The target was the MIP18 family-like domain-containing protein.

Target sequence: MAGARLQALPALTVEDIYAALRDCFDPEVKLNLVDLGLIYDVAIEADPHAAPSFPRQRVKVRMTLTTPQCPASGLIFEQVHNRLAAIQQVSRAEVDLVWEPKWTAHRISAAGRAQLGL

Starting minibinder: SERRERLRRAWREDLSEIRARFSPEDRAAMERAFADPQDALAMFLILMPRNGLSILQNPEAMAFLKALMRWLIDEEEAQ

The predicted pose of the binder on its target:
């Protein structure tokens, strides 16, 4: 009987969050935010206010943009927040936009470099 | 460096139609940015949309952006 109606989804991993963020793109560069190297940190913690029968998690993403004057900053921020909030296990998504360390093209992943022909 | 001079020439010649759409001030700012590969990359990303241009929709701008990225990557790997 022990919670026969309980449908606990697997706990999120950092890898799950990075996979979701690959669905988010910079509108000026044909590359997702992860491969572009814009995601600096991902933190996941249990939500203490979630019902015990349906555990949920809070996600915090620290990220940057290719330049502080990026006119698409609001679109990118909204894209990331909405993508994270759509994950069933996520009760709260927080996106912190940071400028240190400064983004450089060196941060582009091997896969991103291959896609861009770098 | 050779790479810097080649990219500055590409900006002037290969992107001449794009460059003509920049204000005189923005053209000068772009020229000064070639002193440093990170500044050149950042300034190009700022100035294209400021002058009403899309990098994604301009193949020569996309090629130039990739060349700037390669310059920065190569400079860091040489150190």
């Amino acid at each position: 009987m022990a919670g026969a109606r309980l449908q606990a989804l697997p706990a999120l991993t950092v890898e799950d969050i990075y996979a979701a963020l690959r669905d988010c793109f910079d509108p000026e560069v044909k590359l997702n935010l992860v491969d572009l190297g814009l995601i600096y940190d991902v933190a996941i913690e249990a939500d203490p206010h979630a019902a015990p029968s349906f555990p949920r998690q809070r996600v915090k993403v620290r990220m940057t943009l290719t330049t502080p004057q990026c006119p698409a900053s609001g679109l990118i921020f909204e894209q990331v927040h909405n993508r994270l909030a759509a994950i069933q296990q996520v009760s709260r998504a927080e996106v912190d936009l940071v400028w240190e360390p400064k983004w450089t093209a060196h941060r582009i992943s091997a896969a991103g470099r291959a896609q861009l022909g770098l | 460096s050779e790479r810097r001079e080649r990219l500055r020439r590409a900006w002037r010649e290969d992107l001449s139609e794009i460059r003509a759409r920049f204000s005189p001030e923005d053209r000068a700012a772009m020229e000064r940015a070639f002193a440093d590969p990170q500044d050149a990359l950042a300034m190009f990303l700022i100035l294209m949309p400021r002058n009403g241009l899309s990098i994604l929709q301009n193949p020569e701008a996309m090629a130039f952006l990739k060349a700037l990225m390669r310059w920065l990557i190569d400079e860091e790997e040489a150190q």

All structures and binding outcomes here were predicted by a model, and none was measured experimentally.

## Variant 1: R70→Q

The substitution R70→Q, in helix 4 of the starting binder, lowered predicted affinity. The arginine had hydrogen-bonded to the backbone of target G117 and rested against target L118. With glutamine, the model could not place the binder reliably. The shorter, neutral side chain may have been a poor stand-in for arginine at that backbone. The starting design remained the parent sequence.

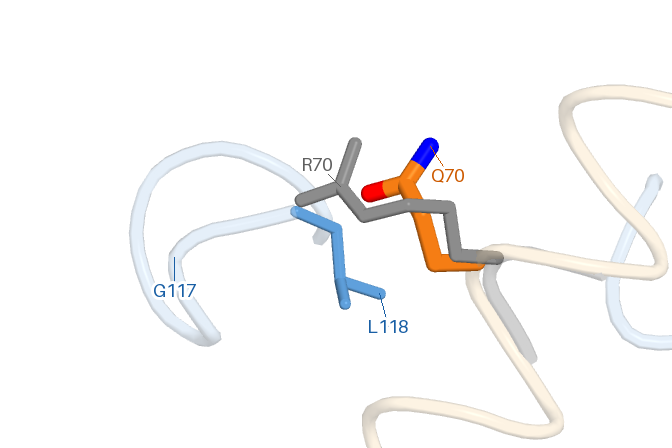
R70→Q beside target G117 and L118, with the old side chain in gray, the new one in orange and target residues in blue. Here and below, any dashes link polar atoms that lie close in one sampled model; the discussion ignores those that don't recur across predictions.

## Variant 2: D39→W

With D39→W in binder helix 3, predicted binding was reduced. D39 had made no steady contact with the target, and the variant had no dependable bound arrangement, so the contacts did not explain the loss. The aspartate was kept.

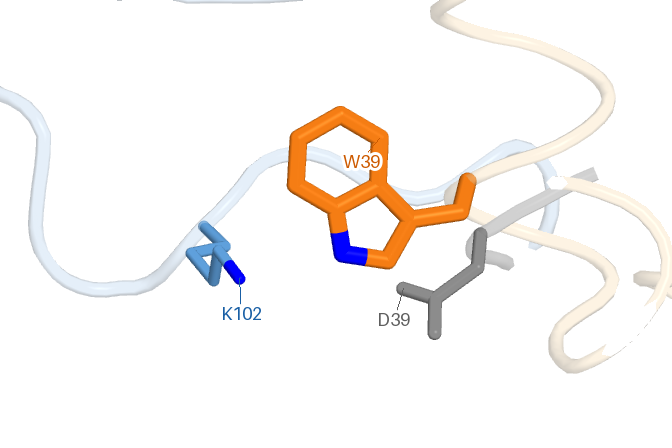
D39→W, shown with target K102.

## Variant 3: P49→L and R70→I

Combining P49→L in binder helix 3 with R70→I in helix 4 gave a predicted loss. In the parent sequence, P49 lay against target P71, while R70 engaged target G117 and L118. The variant's position on the target was uncertain. Leucine lacks proline's compact ring and isoleucine has no side-chain hydrogen-bond donor, so either substitution could have been responsible. Neither was retained.

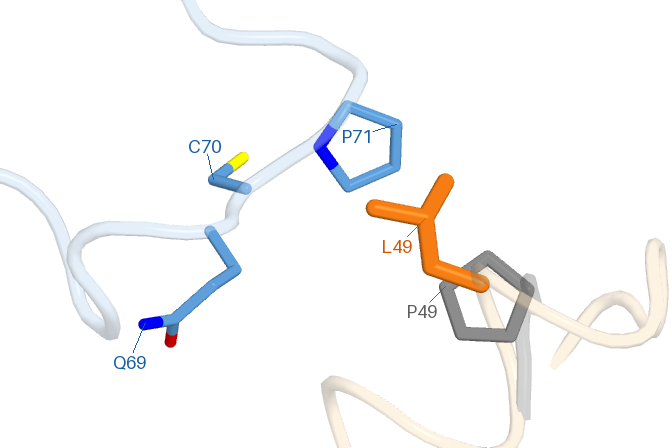
P49→L near target Q69, C70 and P71, with the variant laid onto the parent's pose.

## Variant 4: Q38→F

Q38→F, in helix 3, made the binder less likely to bind, by the model. Q38 had hydrogen-bonded to the backbone of target W103 and touched target T104. No trustworthy complex emerged with phenylalanine, perhaps because a bulky, nonpolar ring suited this polar contact poorly. The parent sequence stayed as it was.

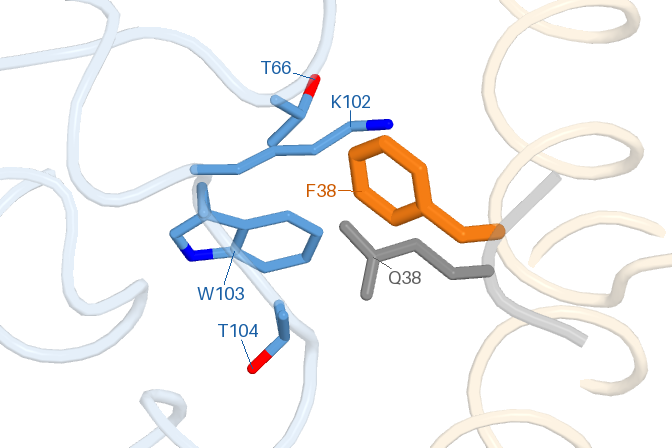
Q38→F among target T66, K102, W103 and T104.

## Variant 5: A42→Q

Predicted affinity was higher with A42→Q in binder helix 3. Alanine had made no consistent contact, whereas glutamine settled against target T67, a loop residue that binder I46 also touched in the starting design. The longer side chain probably bridged a gap that a methyl group could not, while offering a polar tip compatible with the loop. This variant became the parent sequence.

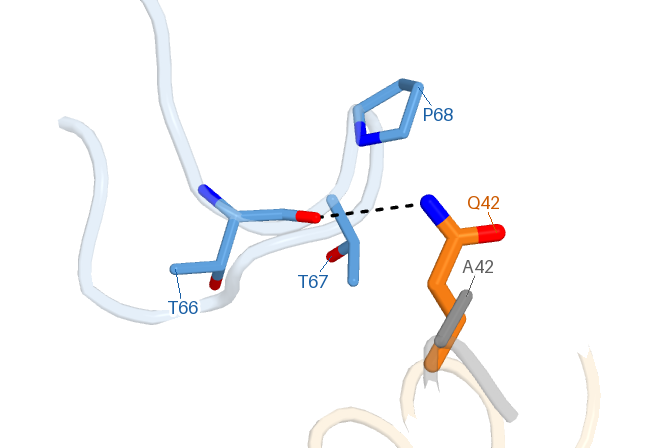
A42→Q alongside target T66, T67 and P68.

## Variant 6: I73→T

I73→T in binder helix 4 caused a large predicted loss. Isoleucine had nestled against target A105 and R113, and with threonine the model found no convincing way to seat the binder. Both side chains are branched at the beta carbon, but threonine is smaller and carries a hydroxyl, which suggested that this site needed nonpolar bulk. I73 was kept.

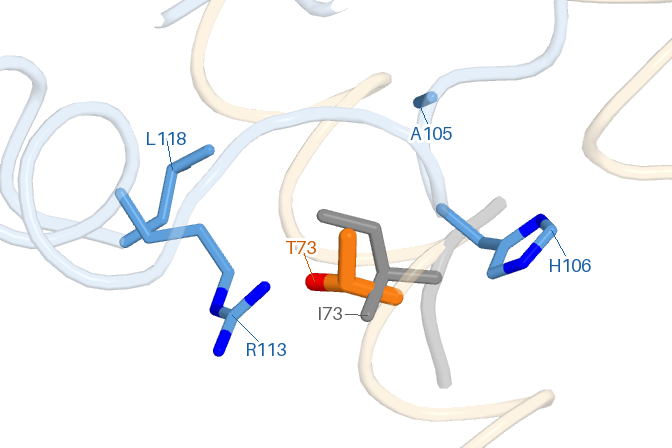
I73→T with target A105, H106, R113 and L118.

## Variant 7: R70→Y

When R70→Y was made in binder helix 4, predicted affinity was much lower. Arginine's contacts with target G117 and L118 gave way to a complex too uncertain to interpret. Tyrosine can donate a hydrogen bond, but its rigid, uncharged ring may have been unable to follow arginine's path to the target backbone. The variant was set aside.

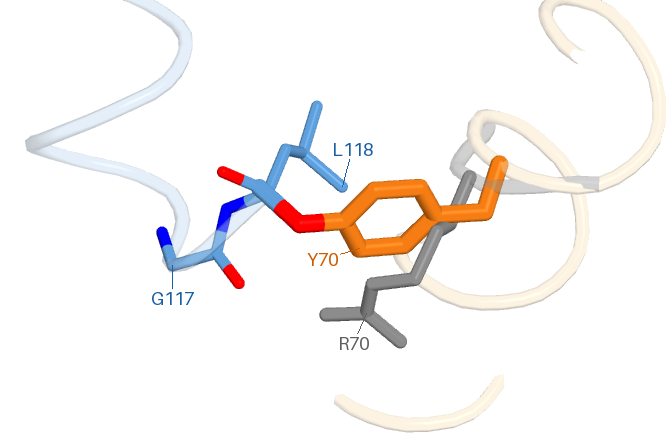
R70→Y next to target G117 and L118.

## Variant 8: R70→M

R70→M, at the same binder position, reduced predicted binding. Methionine is long and flexible and could in principle lie along target L118, but it cannot supply arginine's hydrogen bond to target G117. The model again left the binder's placement unresolved. Nonpolar length alone appeared insufficient, and R70 stayed.

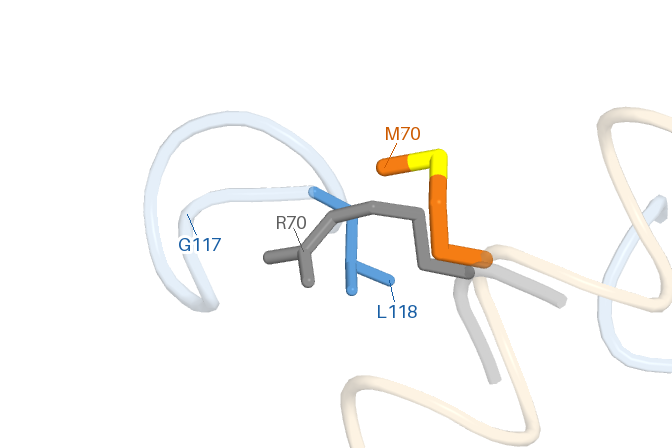
R70→M, drawn with target G117 and L118.

## Variant 9: E77→Y

The variant carrying E77→Y, near the end of binder helix 4, was less likely to bind, by the model. Glutamate had touched target H106 and formed a salt bridge with target R113. Tyrosine preserved the H106 contact but not the salt bridge, and binder L72 also lost contact with target T104. The missing charge pair was a plausible cause, and the substitution was dropped.

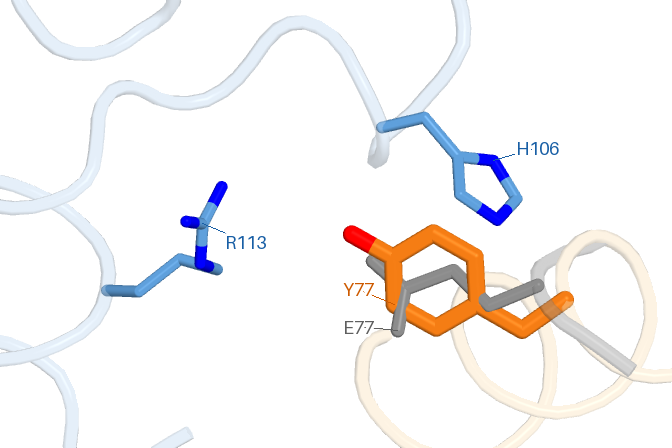
E77→Y beside target H106 and R113.

## Variant 10: L56→G

L56→G, in the binder loop between helices 3 and 4, greatly improved predicted binding. Leucine had leaned on target K30 with its side chain, whereas glycine hydrogen-bonded to K30 through its own backbone. Binder M62 also gained a contact with target V29.

Glycine takes up little room and allows backbone angles that other residues disfavor, so it may have let the binder loop fit more closely against the target loop. That fit was apparently worth more than the leucine contact. The new parent sequence carried both Q42 and G56.

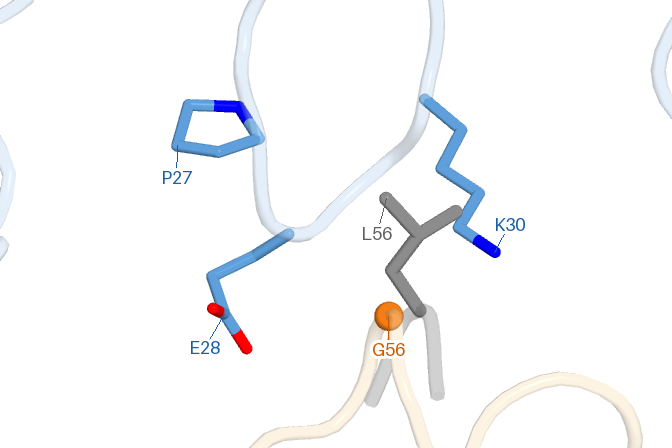
L56→G with target P27, E28 and K30.

## Variant 11: I55→N and R70→H

Together, I55→N in the binder loop and R70→H in helix 4 sharply lowered predicted affinity. N55 kept the backbone hydrogen bond to target E28 and added one to target K30, but binder G56 lost its own bond to K30, and binder M62 came away from target V29 and K30. H70 still touched target L118 but lacked the bond to target G117. Binder E76 gained a hydrogen bond to target T104.

Earlier results at position 70 made the histidine a suspect, although the rearranged loop contacts could also have mattered. Neither substitution was carried forward.

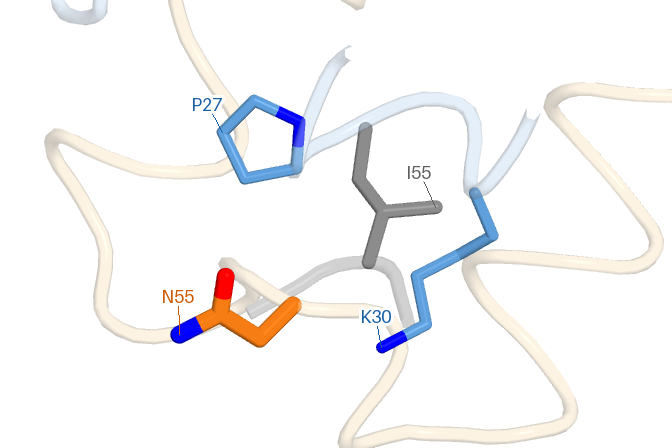
I55→N near target P27 and K30, with the parent binder laid onto the variant's pose.

## Variant 12: Q38→D and K66→R

Predicted binding was essentially unchanged by Q38→D in binder helix 3 plus K66→R in helix 4. Position 38 traded a contact with target T104 for a salt bridge with target K102. Binder K66 had touched target L116, and arginine kept that contact, hydrogen-bonded to the L116 backbone and reached target L118. Meanwhile, binder M62 lost contact with target K30. The gains and losses may have offset each other, and the parent sequence was retained.

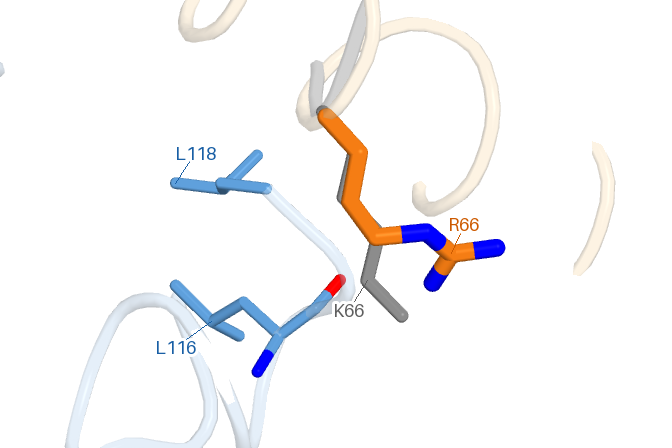
K66→R alongside target L116 and L118.

## Variant 13: L45→M and L72→A

Pairing L45→M in binder helix 3 with L72→A in helix 4 gave a predicted gain. L45 had only grazed target T66 and T67, while methionine sat firmly against both. At binder position 72, the smaller alanine kept only a trace of leucine's contact with target A105. Binder E76 and E77 gained hydrogen bonds to target T104 and H106, respectively, and binder M62 lost its contact with target K30.

The unbranched methionine may have reached the threonines more easily, and alanine may have made room for the end of helix 4 to settle. Neither was tested alone, so the gain belonged to the pair. Both entered the parent sequence.

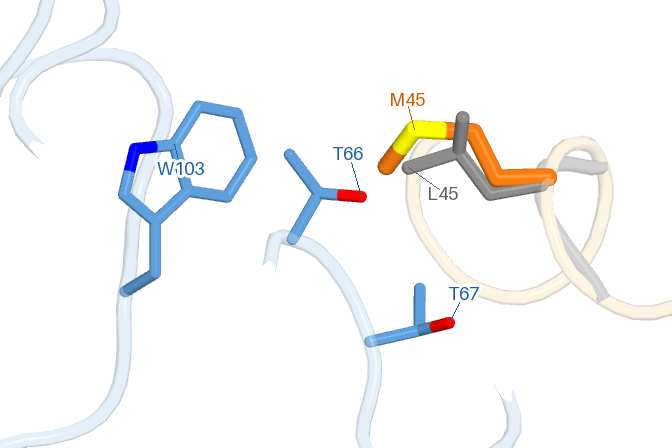
L45→M with target T66, T67 and W103.

## Variant 14: L41→V

L41→V in binder helix 3 left predicted affinity about the same. Leucine had pressed against target W103, which the shorter valine scarcely reached. Elsewhere, binder M45, M69 and E76 lost their respective interactions with target T67, I108 and T104, while binder I73 gained a contact with target L118. The contacts did not make clear why these losses cost so little. L41 was kept.

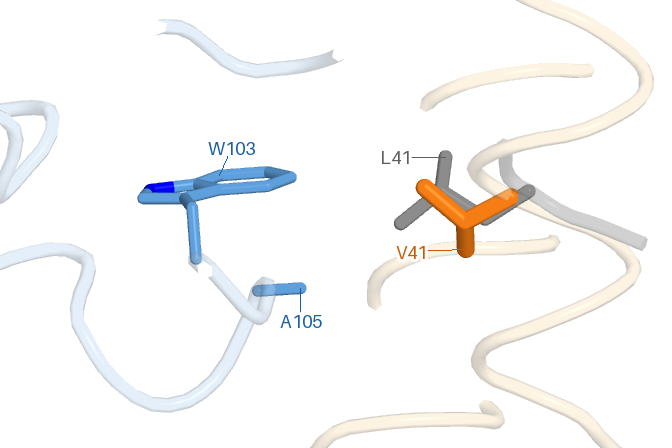
L41→V beside target W103 and A105.

## Variant 15: M62→E

With M62→E in helix 4, the binder was about as likely to bind as its parent, by the model. Methionine had rested on target V29, whereas glutamate lay against neighboring target K30 and formed a salt bridge with it. A charge pair seemed to compensate for the nonpolar contact without surpassing it. The substitution was not adopted.

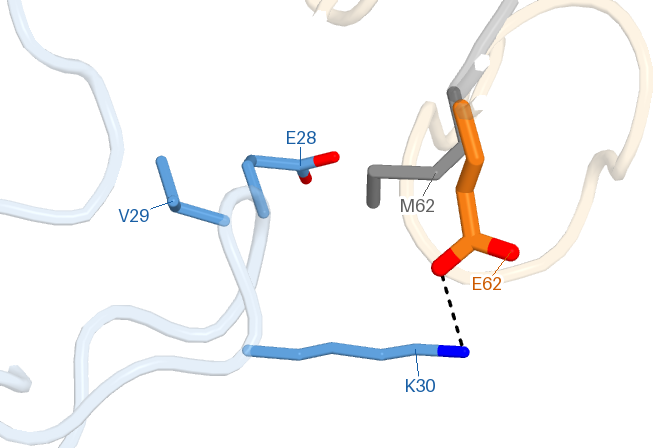
M62→E near target E28, V29 and K30.

## Variant 16: S54→Y

S54→Y in the binder loop brought no clear predicted gain or loss. Serine had hydrogen-bonded to target E28, and tyrosine lay against that residue instead. This suggested that the serine's hydrogen bond was replaceable. The parent sequence kept S54.

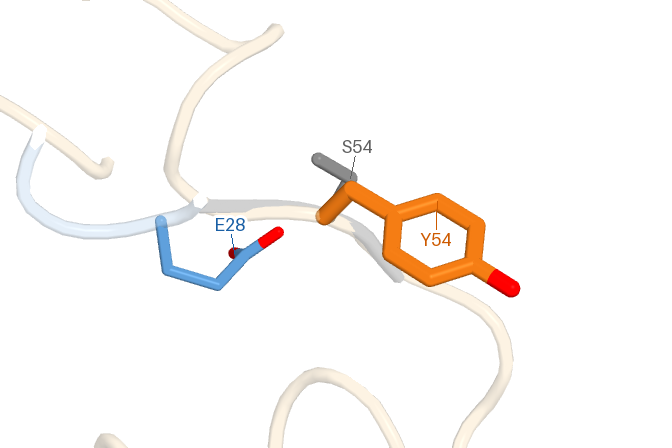
S54→Y, shown with target E28.

## Best design and what the predictions favored

The best design was variant 13, which carried A42→Q, L45→M, L56→G and L72→A. Its predicted binding was greatly improved over the start, and its interface was modelled with confidence.

Final sequence: SERRERLRRAWREDLSEIRARFSPEDRAAMERAFADPQDALQMFMILMPRNGLSIGQNPEAMAFLKALMRWAIDEEEAQ

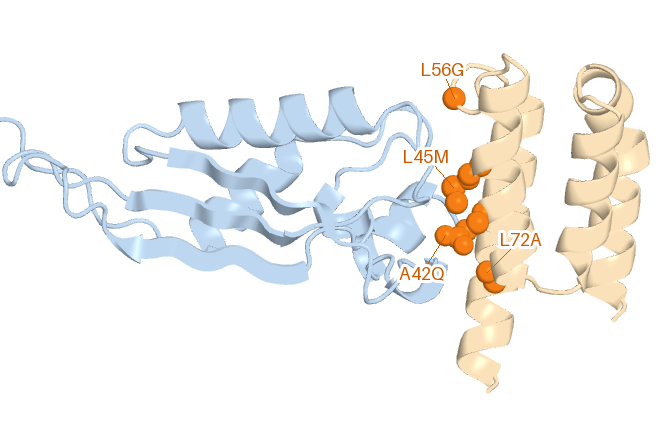
The whole final complex, with the target in pale blue, the binder in pale orange and side chains that differ from the start as orange spheres.

In binder helix 4, the predictions favored arginine at 70 to bond with the backbone of target G117, nonpolar isoleucine at 73 against target A105 and R113, and glutamate at 77 to pair with target R113. Binder M69, never varied, covered a nonpolar patch formed by target V29, A105, I108 and L118.

In binder helix 3, they favored long, flexible side chains facing target T66 and T67: glutamine at 42, and methionine at 45 when accompanied by alanine at 72. In the binder loop, glycine at 56 was strongly preferred to leucine, and in the final complex its backbone bonded to target E28 and K30. Binder positions 41, 54 and 62 were more forgiving, each accepting the one alternative tried.

The predictions argued against replacing binder R70, since every variant that did so fared worse. They also disfavored a smaller, polar residue at binder position 73 and the aromatic side chains tried at 38, 39 and 77.